The site on this DinB-like domain-containing protein asks for two kinds of chemistry at once. An exposed patch of leucines and phenylalanines needs nonpolar cover, while the charged surface and histidine-lined pocket beyond it need polar partners. The starting 63-residue minibinder meets the patch with its helices and runs a long tail into the pocket. Every structure and effect described here comes from a computer prediction, not a measurement.

Target sequence: MNQQEIISQLEQKHQIFIHYITGLSDDSFIFRKEEKWSAGQQLEHICRAVSPLNLAFSLPNFVLKMLFGKANRPSKSYDELVKKYQDKLQNGARATGRFVPPIIKVEQKELLCKKLSKTVDTLNQKIKNYTEQELDTFILPHPLLGKVTIREMLYFTIYHVEHHLGICKRDLEQ

Starting binder sequence: DAALERLAKYLASGFNADYDELLRRAEAFFASTGRKFDADVAADFEKDPDFLDGSDERSPEPF

Computed backbone of the complex, before any changes:
Amino acid sequence: MNQQEIISQLEQKHQIFIHYITGLSDDSFIFRKEEKWSAGQQLEHICRAVSPLNLAFSLPNFVLKMLFGKANRPSKSYDELVKKYQDKLQNGARATGRFVPPIIKVEQKELLCKKLSKTVDTLNQKIKNYTEQELDTFILPHPLLGKVTIREMLYFTIYHVEHHLGICKRDLEQ
Amino acid sequence: DAALERLAKYLASGFNADYDELLRRAEAFFASTGRKFDADVAADFEKDPDFLDGSDERSPEPF
């Protein structure tokens, strides 16, 4: 995917998730199947996964390179990155640290939906400042995937919200 | 430098990265170049109380 396709997919996938969350009843929003995360907790988890990208992309490129270095391989395709993530999950990868959401209350729903929408809009504005080559040159650490290019991190961010939306739908349909 | 410590803290938290290594690299770079880090860069993230919230416990849920 090029920059414009990535921006479009980030917007589309996060808006689909936000629309789904907005349509939930209060009871469905906080419901927890067998001590799993509620839809509210899934929403907070996605917010915590996306917001650090806006910090990293607020830095000048020379600072990013100094902190994290440069890529030594080409970016994976979208499907290759998604497969790597799915393999990590299949091998028992779990959220840790700040990626574990607290209990979320009904009163937080509107604020968190607005926060996620704003966070993705800000991310999409910052992506516009990167050339196609820069998306493949600069790297960020990923808690499961290791060092990834910016393009690969954005591929993860597109799929990650789809993955957690699927979890919400599965757990609420039962 | 308090600004560099905050930057390293927020990046380590946000990317599950090594704080001491990030701080070491940041300090070495700015010392060697004579440049000054703009503390305003991190200001928006200081307003997010959940940005530094973390748990040592492993979740039963997938990432």
């Amino acid at each position: 995917m090029n920059q414009q396709e990535i921006i479009s997919q980030l917007e589309q996938k996060h808006q689909i998730f936000i629309h789904y969350i907005t349509g939930l009843s209060d009871d469905s929003f906080i419901f927890r199947k067998e001590e799993k995360w509620s839809a509210g907790q899934q929403l907070e988890h996605i917010c915590r996964a996306v917001s650090p990208l806006n910090l990293a992309f607020s830095l000048p490129n020379f600072v990013l390179k100094m902190l994290f270095g440069k890529a030594n391989r080409p970016s994976k395709s979208y499907d290759e990155l998604v497969k790597k993530y799915q393999d990590k999950l299949q091998n028992g990868a779990r959220a840790t640290g700040r990626f574990v959401p607290p209990i979320i209350k009904v009163e937080q729903k509107e604020l968190l939906c607005k926060k996620l929408s704003k966070t993705v809009d800000t991310l999409n504005q910052k992506i516009k400042n990167y050339t196609e080559q820069e998306l493949d040159t600069f790297i960020l650490p990923h808690p499961l995937l290791g060092k990834v290019t910016i393009r690969e991190m954005l591929y993860f961010t597109i799929y990650h919200v789809e993955h957690h939306l699927g979890i919400c739908k599965r757990d609420l349909e039962q | 430098d308090a600004a560099l410590e905050r930057l390293a803290k927020y990046l380590a938290s946000g990317f599950n990265a090594d704080y001491d290594e990030l701080l070491r690299r940041a300090e070495a770079f700015f010392a060697s170049t004579g440049r000054k880090f703009d503390a305003d860069v991190a200001a928006d993230f200081e307003k997010d109380p959940d940005f530094l919230d973390g748990s040592d416990e492993r979740s039963p849920e997938p990432f």

Each design edits the best design so far, initially the starting binder, and is compared with it. Edits carry forward only when the design ranks higher.

## Design 1: First helix and tail

Phe15 to Leu, Ser59 to His and Glu61 to Gln together rank far lower. Binder Phe15 had nestled among target Pro52, Leu53, Ala56, Leu140 and Pro141, while both tail residues paired with the backbone of target Ala95. The variant cannot be placed reliably, and no single edit can be blamed.

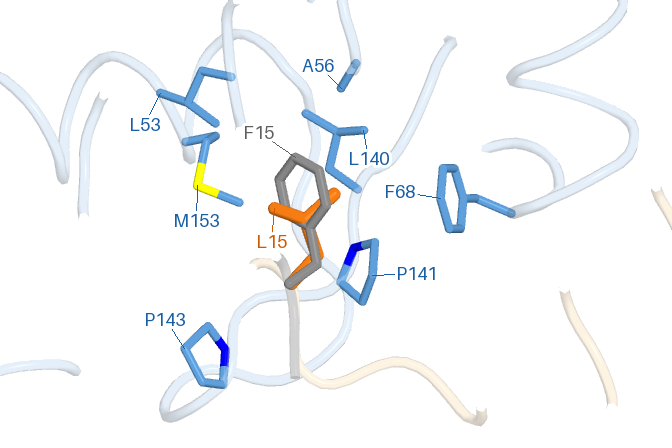
Phe15 to Leu near target Leu53, Ala56 and Leu140, with the old side chain gray, the new one orange and target residues blue. Each close-up shows one of several predicted models, with close polar atoms joined by dashes; some don't hold up in repeat predictions, and the text doesn't count them.

## Design 2: Second helix and tail

The calculation strongly disfavors Arg25 to Ile, Phe30 to Leu and Ser55 to Tyr. Binder Arg25 had hydrogen-bonded to the backbone of target Leu67, which an isoleucine side chain cannot do. Binder Phe30 only grazed the target, and Ser55 shared a backbone hydrogen bond with target Gly97. The new arrangement is too uncertain to interpret.

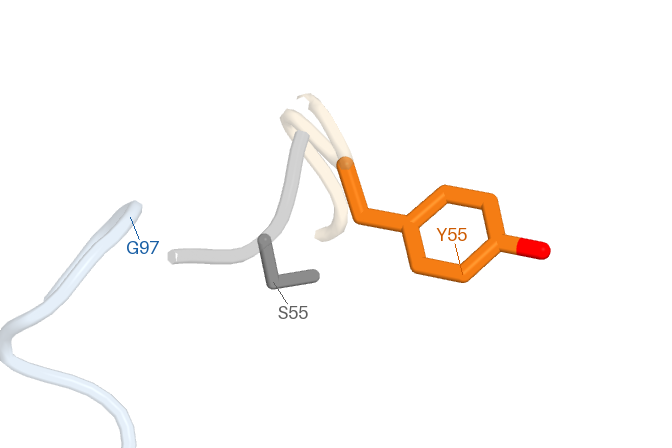
Ser55 to Tyr beside target Gly97.

## Design 3: Hydrophobic size

With Leu11 to Tyr and Phe45 to Leu, the binder underperforms badly in silico. Both original side chains rested against target Leu55. Enlarging one and shrinking the other may spoil their shared fit, though there is no dependable model of the result.

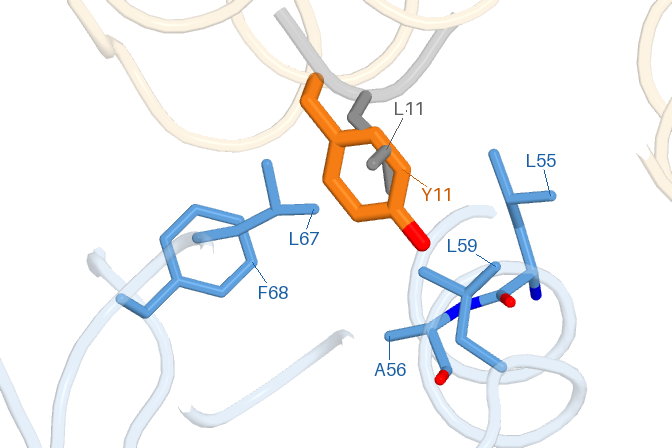
Leu11 to Tyr among target Leu55, Leu59 and Phe68.

## Design 4: Two lysines and a tryptophan

Leu11 to Lys, Asp50 to Lys and Phe51 to Trp are predicted to be highly deleterious together. The complex is uncertain, but one lysine replaces a contact with target Leu55 and Leu59, and the other a salt bridge with target Arg48. Neither setting should welcome positive charge, and tryptophan may crowd target Pro52.

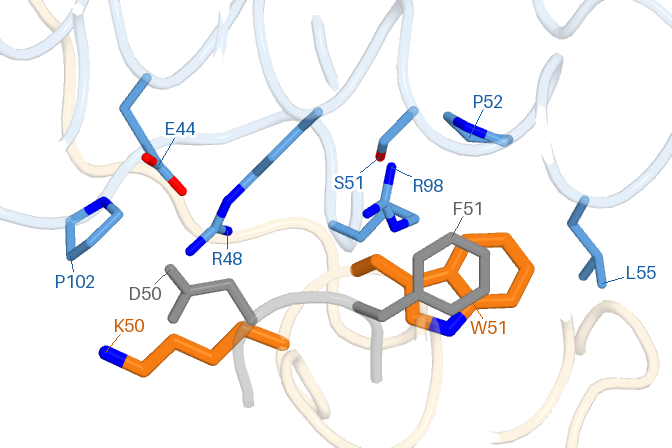
Phe51 to Trp and Asp50 to Lys, laid onto the earlier pose near target Glu44, Arg48 and Pro52.

## Design 5: Serine at position 50

Asp50 to Ser ranks higher and is carried forward. The aspartate formed a salt bridge with target Arg48 but also sat near the like charge of target Glu44. Serine still touches Arg48, and its backbone hydrogen-bonds to target Arg98. The salt bridge may be worth little in such mixed surroundings.

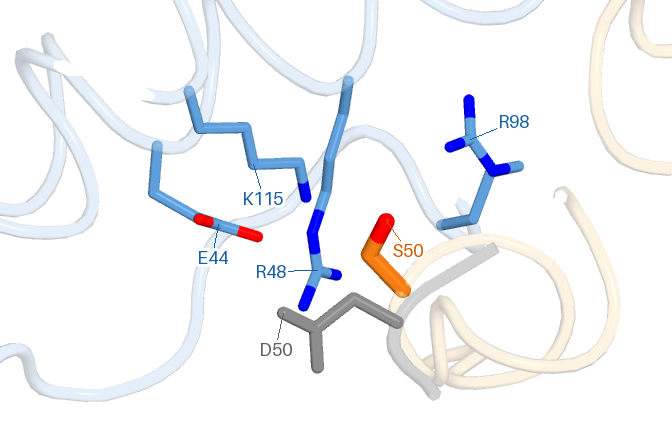
Asp50 to Ser with target Glu44, Arg48, Arg98 and Lys115.

## Design 6: The first helix's leucines

Combining Leu7 to Arg, Leu11 to Met and Glu57 to Phe sends the design far down the ranking. Binder Leu7 had covered target Leu59, and binder Leu11 met target Leu55 and Phe68, whereas the glutamate was peripheral. Disturbed nonpolar packing is a plausible cause, but no trustworthy placement emerges.

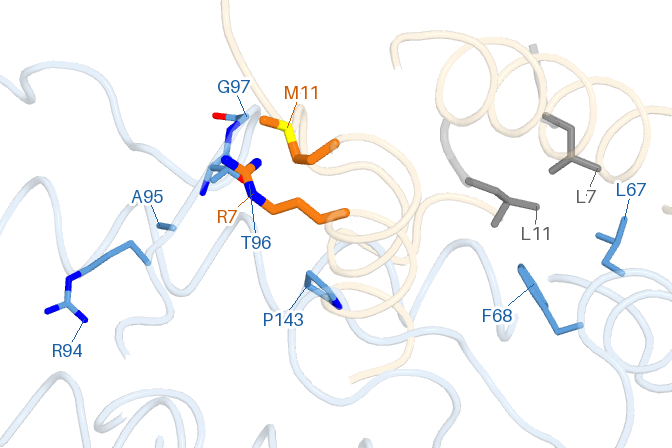
Leu11 to Met and Leu7 to Arg, laid onto the earlier pose, with target Leu67, Phe68 and Arg94.

## Design 7: Two serines

Ser13 to Ala with Ser50 to Thr is favored by the calculation, and both edits stay. Position 13 only brushes target Arg98 and Phe99, before and after. Threonine keeps the contact with target Arg48 but loses the backbone bond to Arg98. These contacts do not explain the gain, though alanine's preference for helices could contribute.

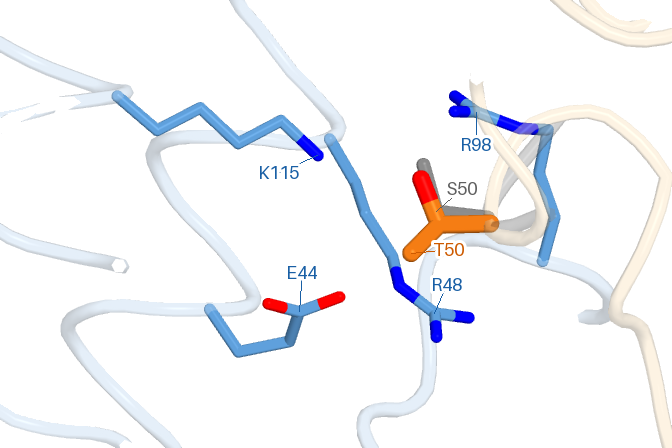
Ser50 to Thr near target Glu44, Arg48, Arg98 and Lys115.

## Design 8: Around target Arg48

Thr50 to Ser plus Asp53 to Ser ranks lower. Position 50 still touches target Arg48, but position 53 trades its salt bridge to that arginine for a hydrogen bond, and binder Phe51 leaves target Leu55. The lost charge pairing may matter, although the edits are not tested separately.

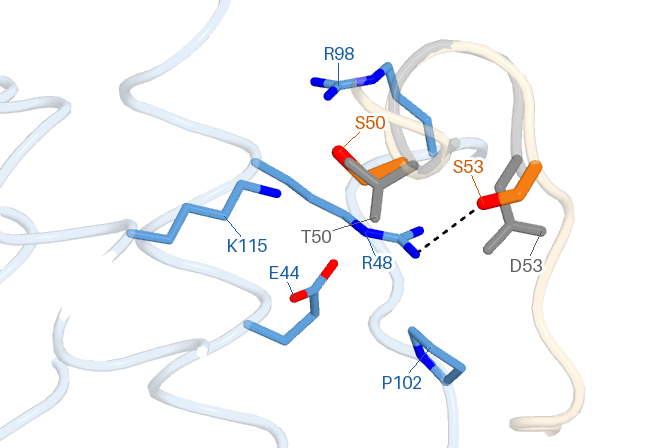
Thr50 to Ser and Asp53 to Ser near target Arg48, Arg98 and Pro102.

## Design 9: Position 28

Ala28 to Ser is predicted to be neutral and is not retained. Neither side chain makes a lasting contact with the target from this spot on the second helix, which probably explains the indifference.

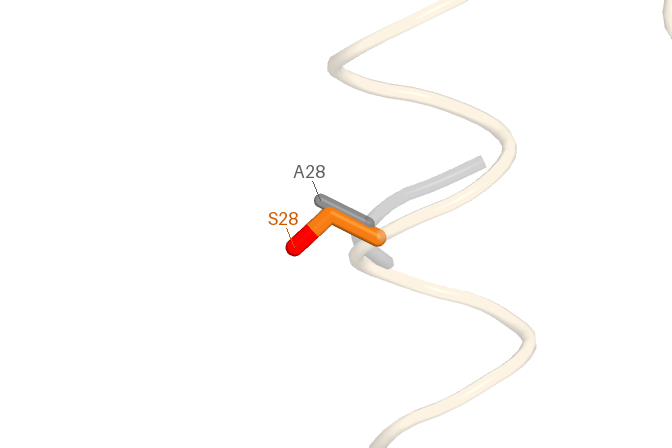
Ala28 to Ser, with no target residue close enough to draw.

## Design 10: Isoleucines in the tail

Pro60 to Ile and Glu61 to Ile underperform by a wide margin in silico. The local contacts offer no explanation: backbone bonds to target Arg94 and Ala95 persist, as does packing against target Lys36 and Trp37. Proline's rigidity or glutamate's charge may be what is missed.

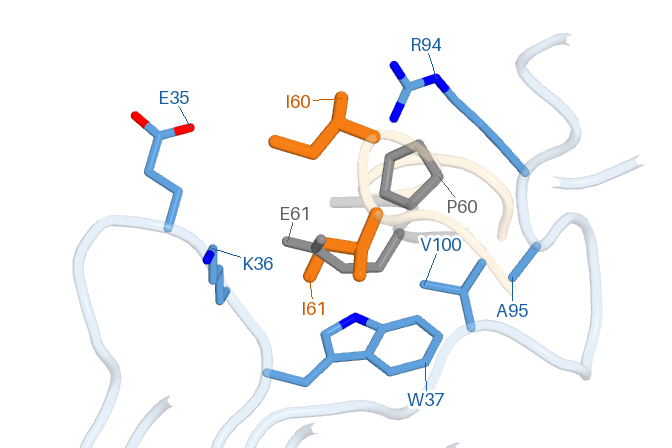
Glu61 to Ile and Pro60 to Ile beside target Lys36, Trp37 and Arg94.

## Design 11: Aspartate at position 15

On its own, Phe15 to Asp is heavily disfavored by the calculation. The ring had filled a nonpolar hollow including target Leu53, Leu140 and Met153, and without it the binder finds no convincing position. A short carboxylate would presumably leave that space unfilled while paying to shed its water.

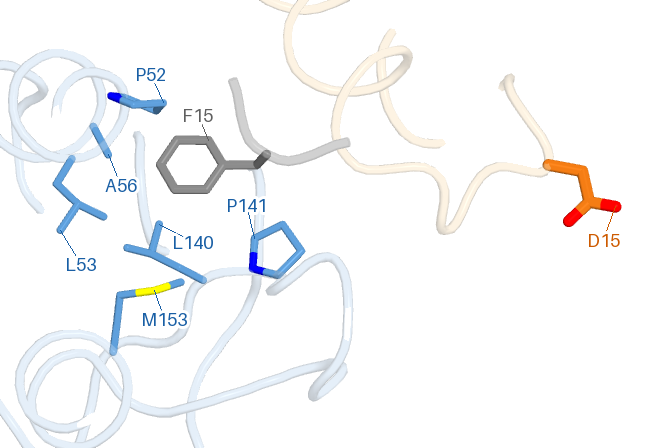
Phe15 to Asp, laid onto the earlier pose among target Leu53, Leu140 and Met153.

## Design 12: One edit per helix

Ala2 to Pro, Ala28 to Ser and Ala42 to Leu outperform the best design so far in silico, and all are kept. Positions 2 and 28 make no persistent target contact, while the new leucine just reaches target Leu55. Elsewhere, binder Phe37 replaces binder Val41 against target Leu59, and binder Thr50 gains a hydrogen bond to target Lys115. Since the serine was neutral alone, the other edits may be subtly reseating the binder.

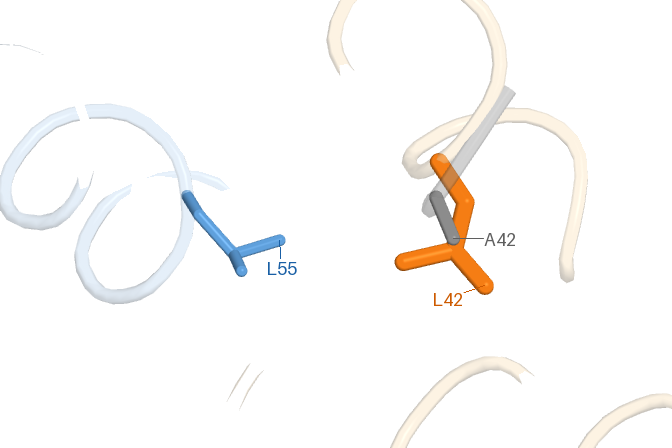
Ala42 to Leu beside target Leu55.

## Design 13: Positions 26, 53 and 63

The design carrying Ala26 to Leu, Asp53 to Phe and Phe63 to Ile ranks far lower. Binder Phe63 had occupied the pocket, its ring against target Phe99, Leu144 and Phe156 and its backbone bonded to target His45, Tyr85, His160 and His164. The binder now sits differently, with its Ile63 against target Arg94 and its Leu26 against target Pro60 and Phe62. The salt bridge to target Arg48 is also gone.

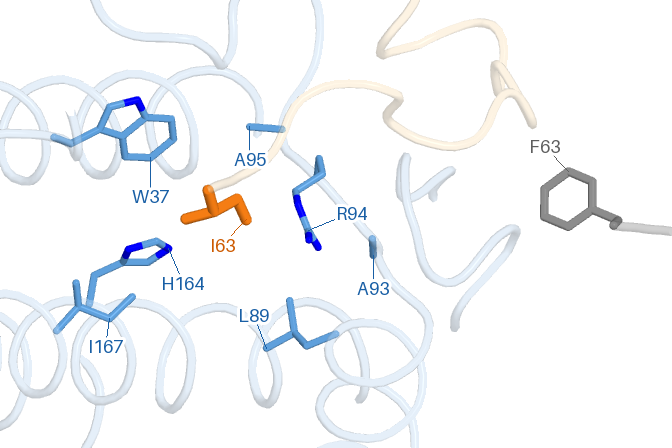
Phe63 to Ile near target Trp37 and Arg94, with the old binder laid onto the new pose.

## Design 14: Positions 53 and 63

Pairing Asp53 to Phe with Phe63 to Glu is predicted to be severely deleterious. The binder shifts: its Phe53 meets target Phe68 instead of Arg48, and its Glu63 merely skims target Arg94. The pocket probably prefers an aromatic ring, but both replacements of Phe63 come with the loss of Asp53, so the costs cannot be separated.

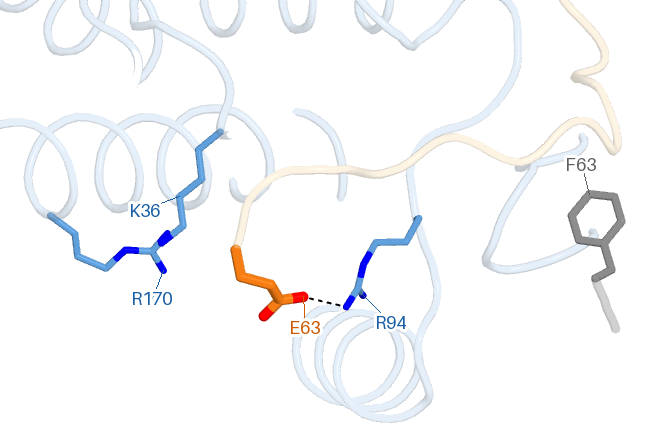
Phe63 to Glu near target Lys36, Arg94 and Arg170, with the old binder laid onto the new pose.

## Design 15: Larger residues at 50 and 53

Thr50 to Gln and Asp53 to Trp rank far below the best design so far. Glutamine loses threonine's hydrogen bond to target Lys115, and tryptophan gives up the salt bridge to target Arg48 without finding another partner. The added bulk apparently cannot make up for those polar contacts.

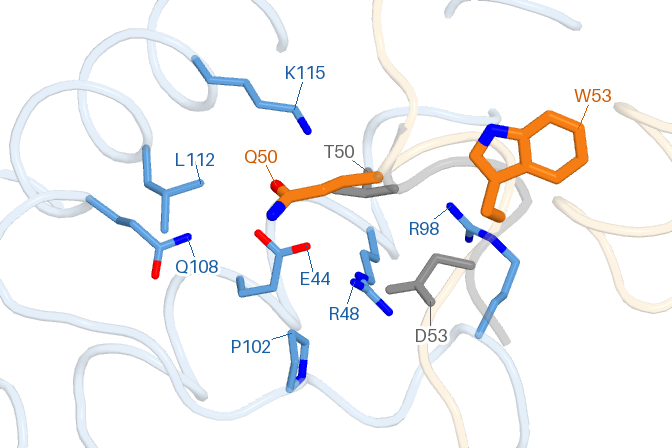
Thr50 to Gln and Asp53 to Trp with target Glu44, Arg48 and Lys115.

## Design 16: Across the interface

The calculation sharply disfavors Phe15 to Ile, Arg35 to Val and Pro60 to Tyr. Isoleucine picks up target Phe68 but no longer reaches target Leu53, Ala56 or Leu140, and valine loses arginine's contact with target Phe62. Tyrosine lies against target Arg94 and Thr96 without the former backbone bond. Any of these losses could contribute.

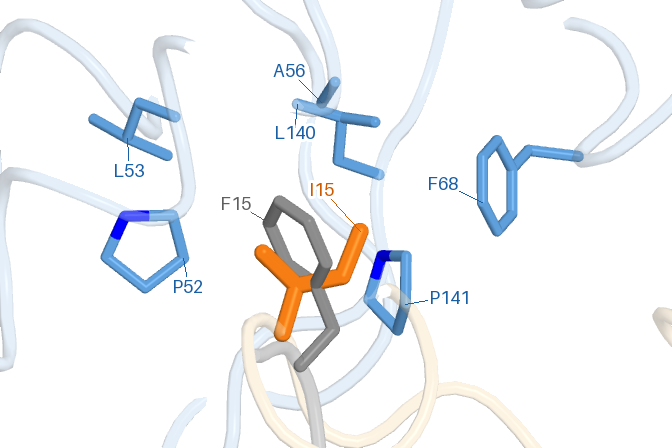
Phe15 to Ile among target Pro52, Leu53, Phe68 and Leu140.

## Design 17: Positions 50 and 54

Thr50 to Glu with Gly54 to Gln ranks about the same and is not adopted. Glutamate exchanges the bond to target Lys115 for a salt bridge with target Arg48, close to the like charge of target Glu44. Glutamine adds packing against target Gly97 and Arg98 and a hydrogen bond to the latter's backbone. Gains and losses may cancel.

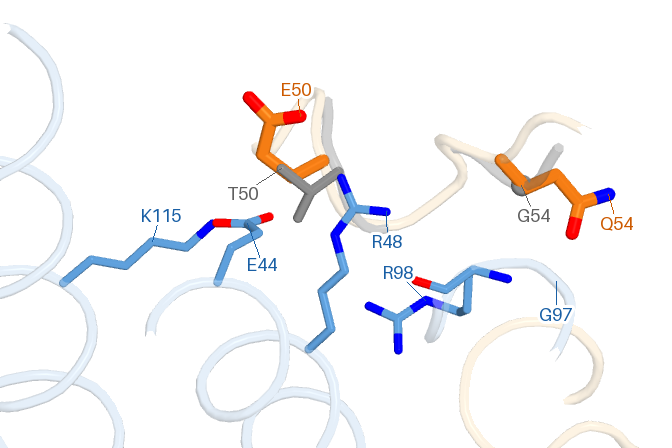
Thr50 to Glu and Gly54 to Gln near target Glu44, Arg48, Gly97 and Arg98.

## What this target wants

The best overall is design 12, which ranks far above the start and carries Ala2 to Pro, Ser13 to Ala, Ala28 to Ser, Ala42 to Leu and Asp50 to Thr.

Final binder sequence: DPALERLAKYLAAGFNADYDELLRRAESFFASTGRKFDADVLADFEKDPTFLDGSDERSPEPF

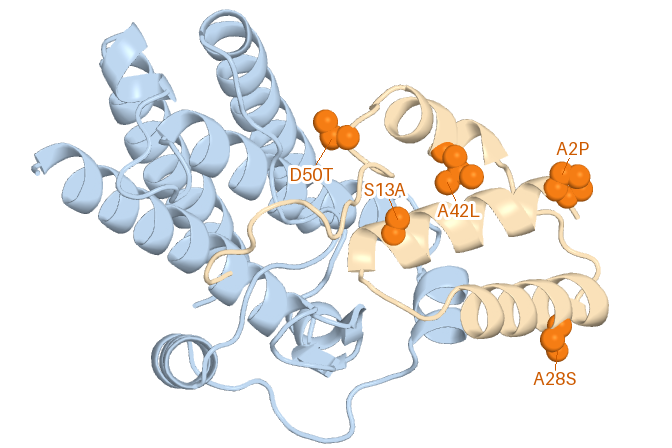
The final complex, with the target pale blue, the binder pale orange and side chains that differ from the start as orange spheres.

The predictions favor a well-fitted nonpolar face over the target's hydrophobic patch, built from binder Leu7, Leu11, Phe15, Leu22, Phe29, Phe37, Phe45 and Phe51. The case is clearest for an aromatic ring at position 15, where every replacement belongs to a much lower-ranked design and aspartate is enough alone.

Along the binder's tail, they favor a small hydroxyl side chain at 50, although glutamate is tolerated alongside Gln54, and an aspartate at 53 to pair with target Arg48. They also favor keeping binder Pro60 and Glu61, whose backbones bond to target Arg94 and Ala95, and a terminal phenylalanine in the histidine-lined pocket.

The changes to avoid, judged mostly from combined edits, are charge on the nonpolar face, bulky aromatics at 53 and loss of the ring at 15 or 63. The higher-ranked designs leave these anchors intact and adjust the residues around them.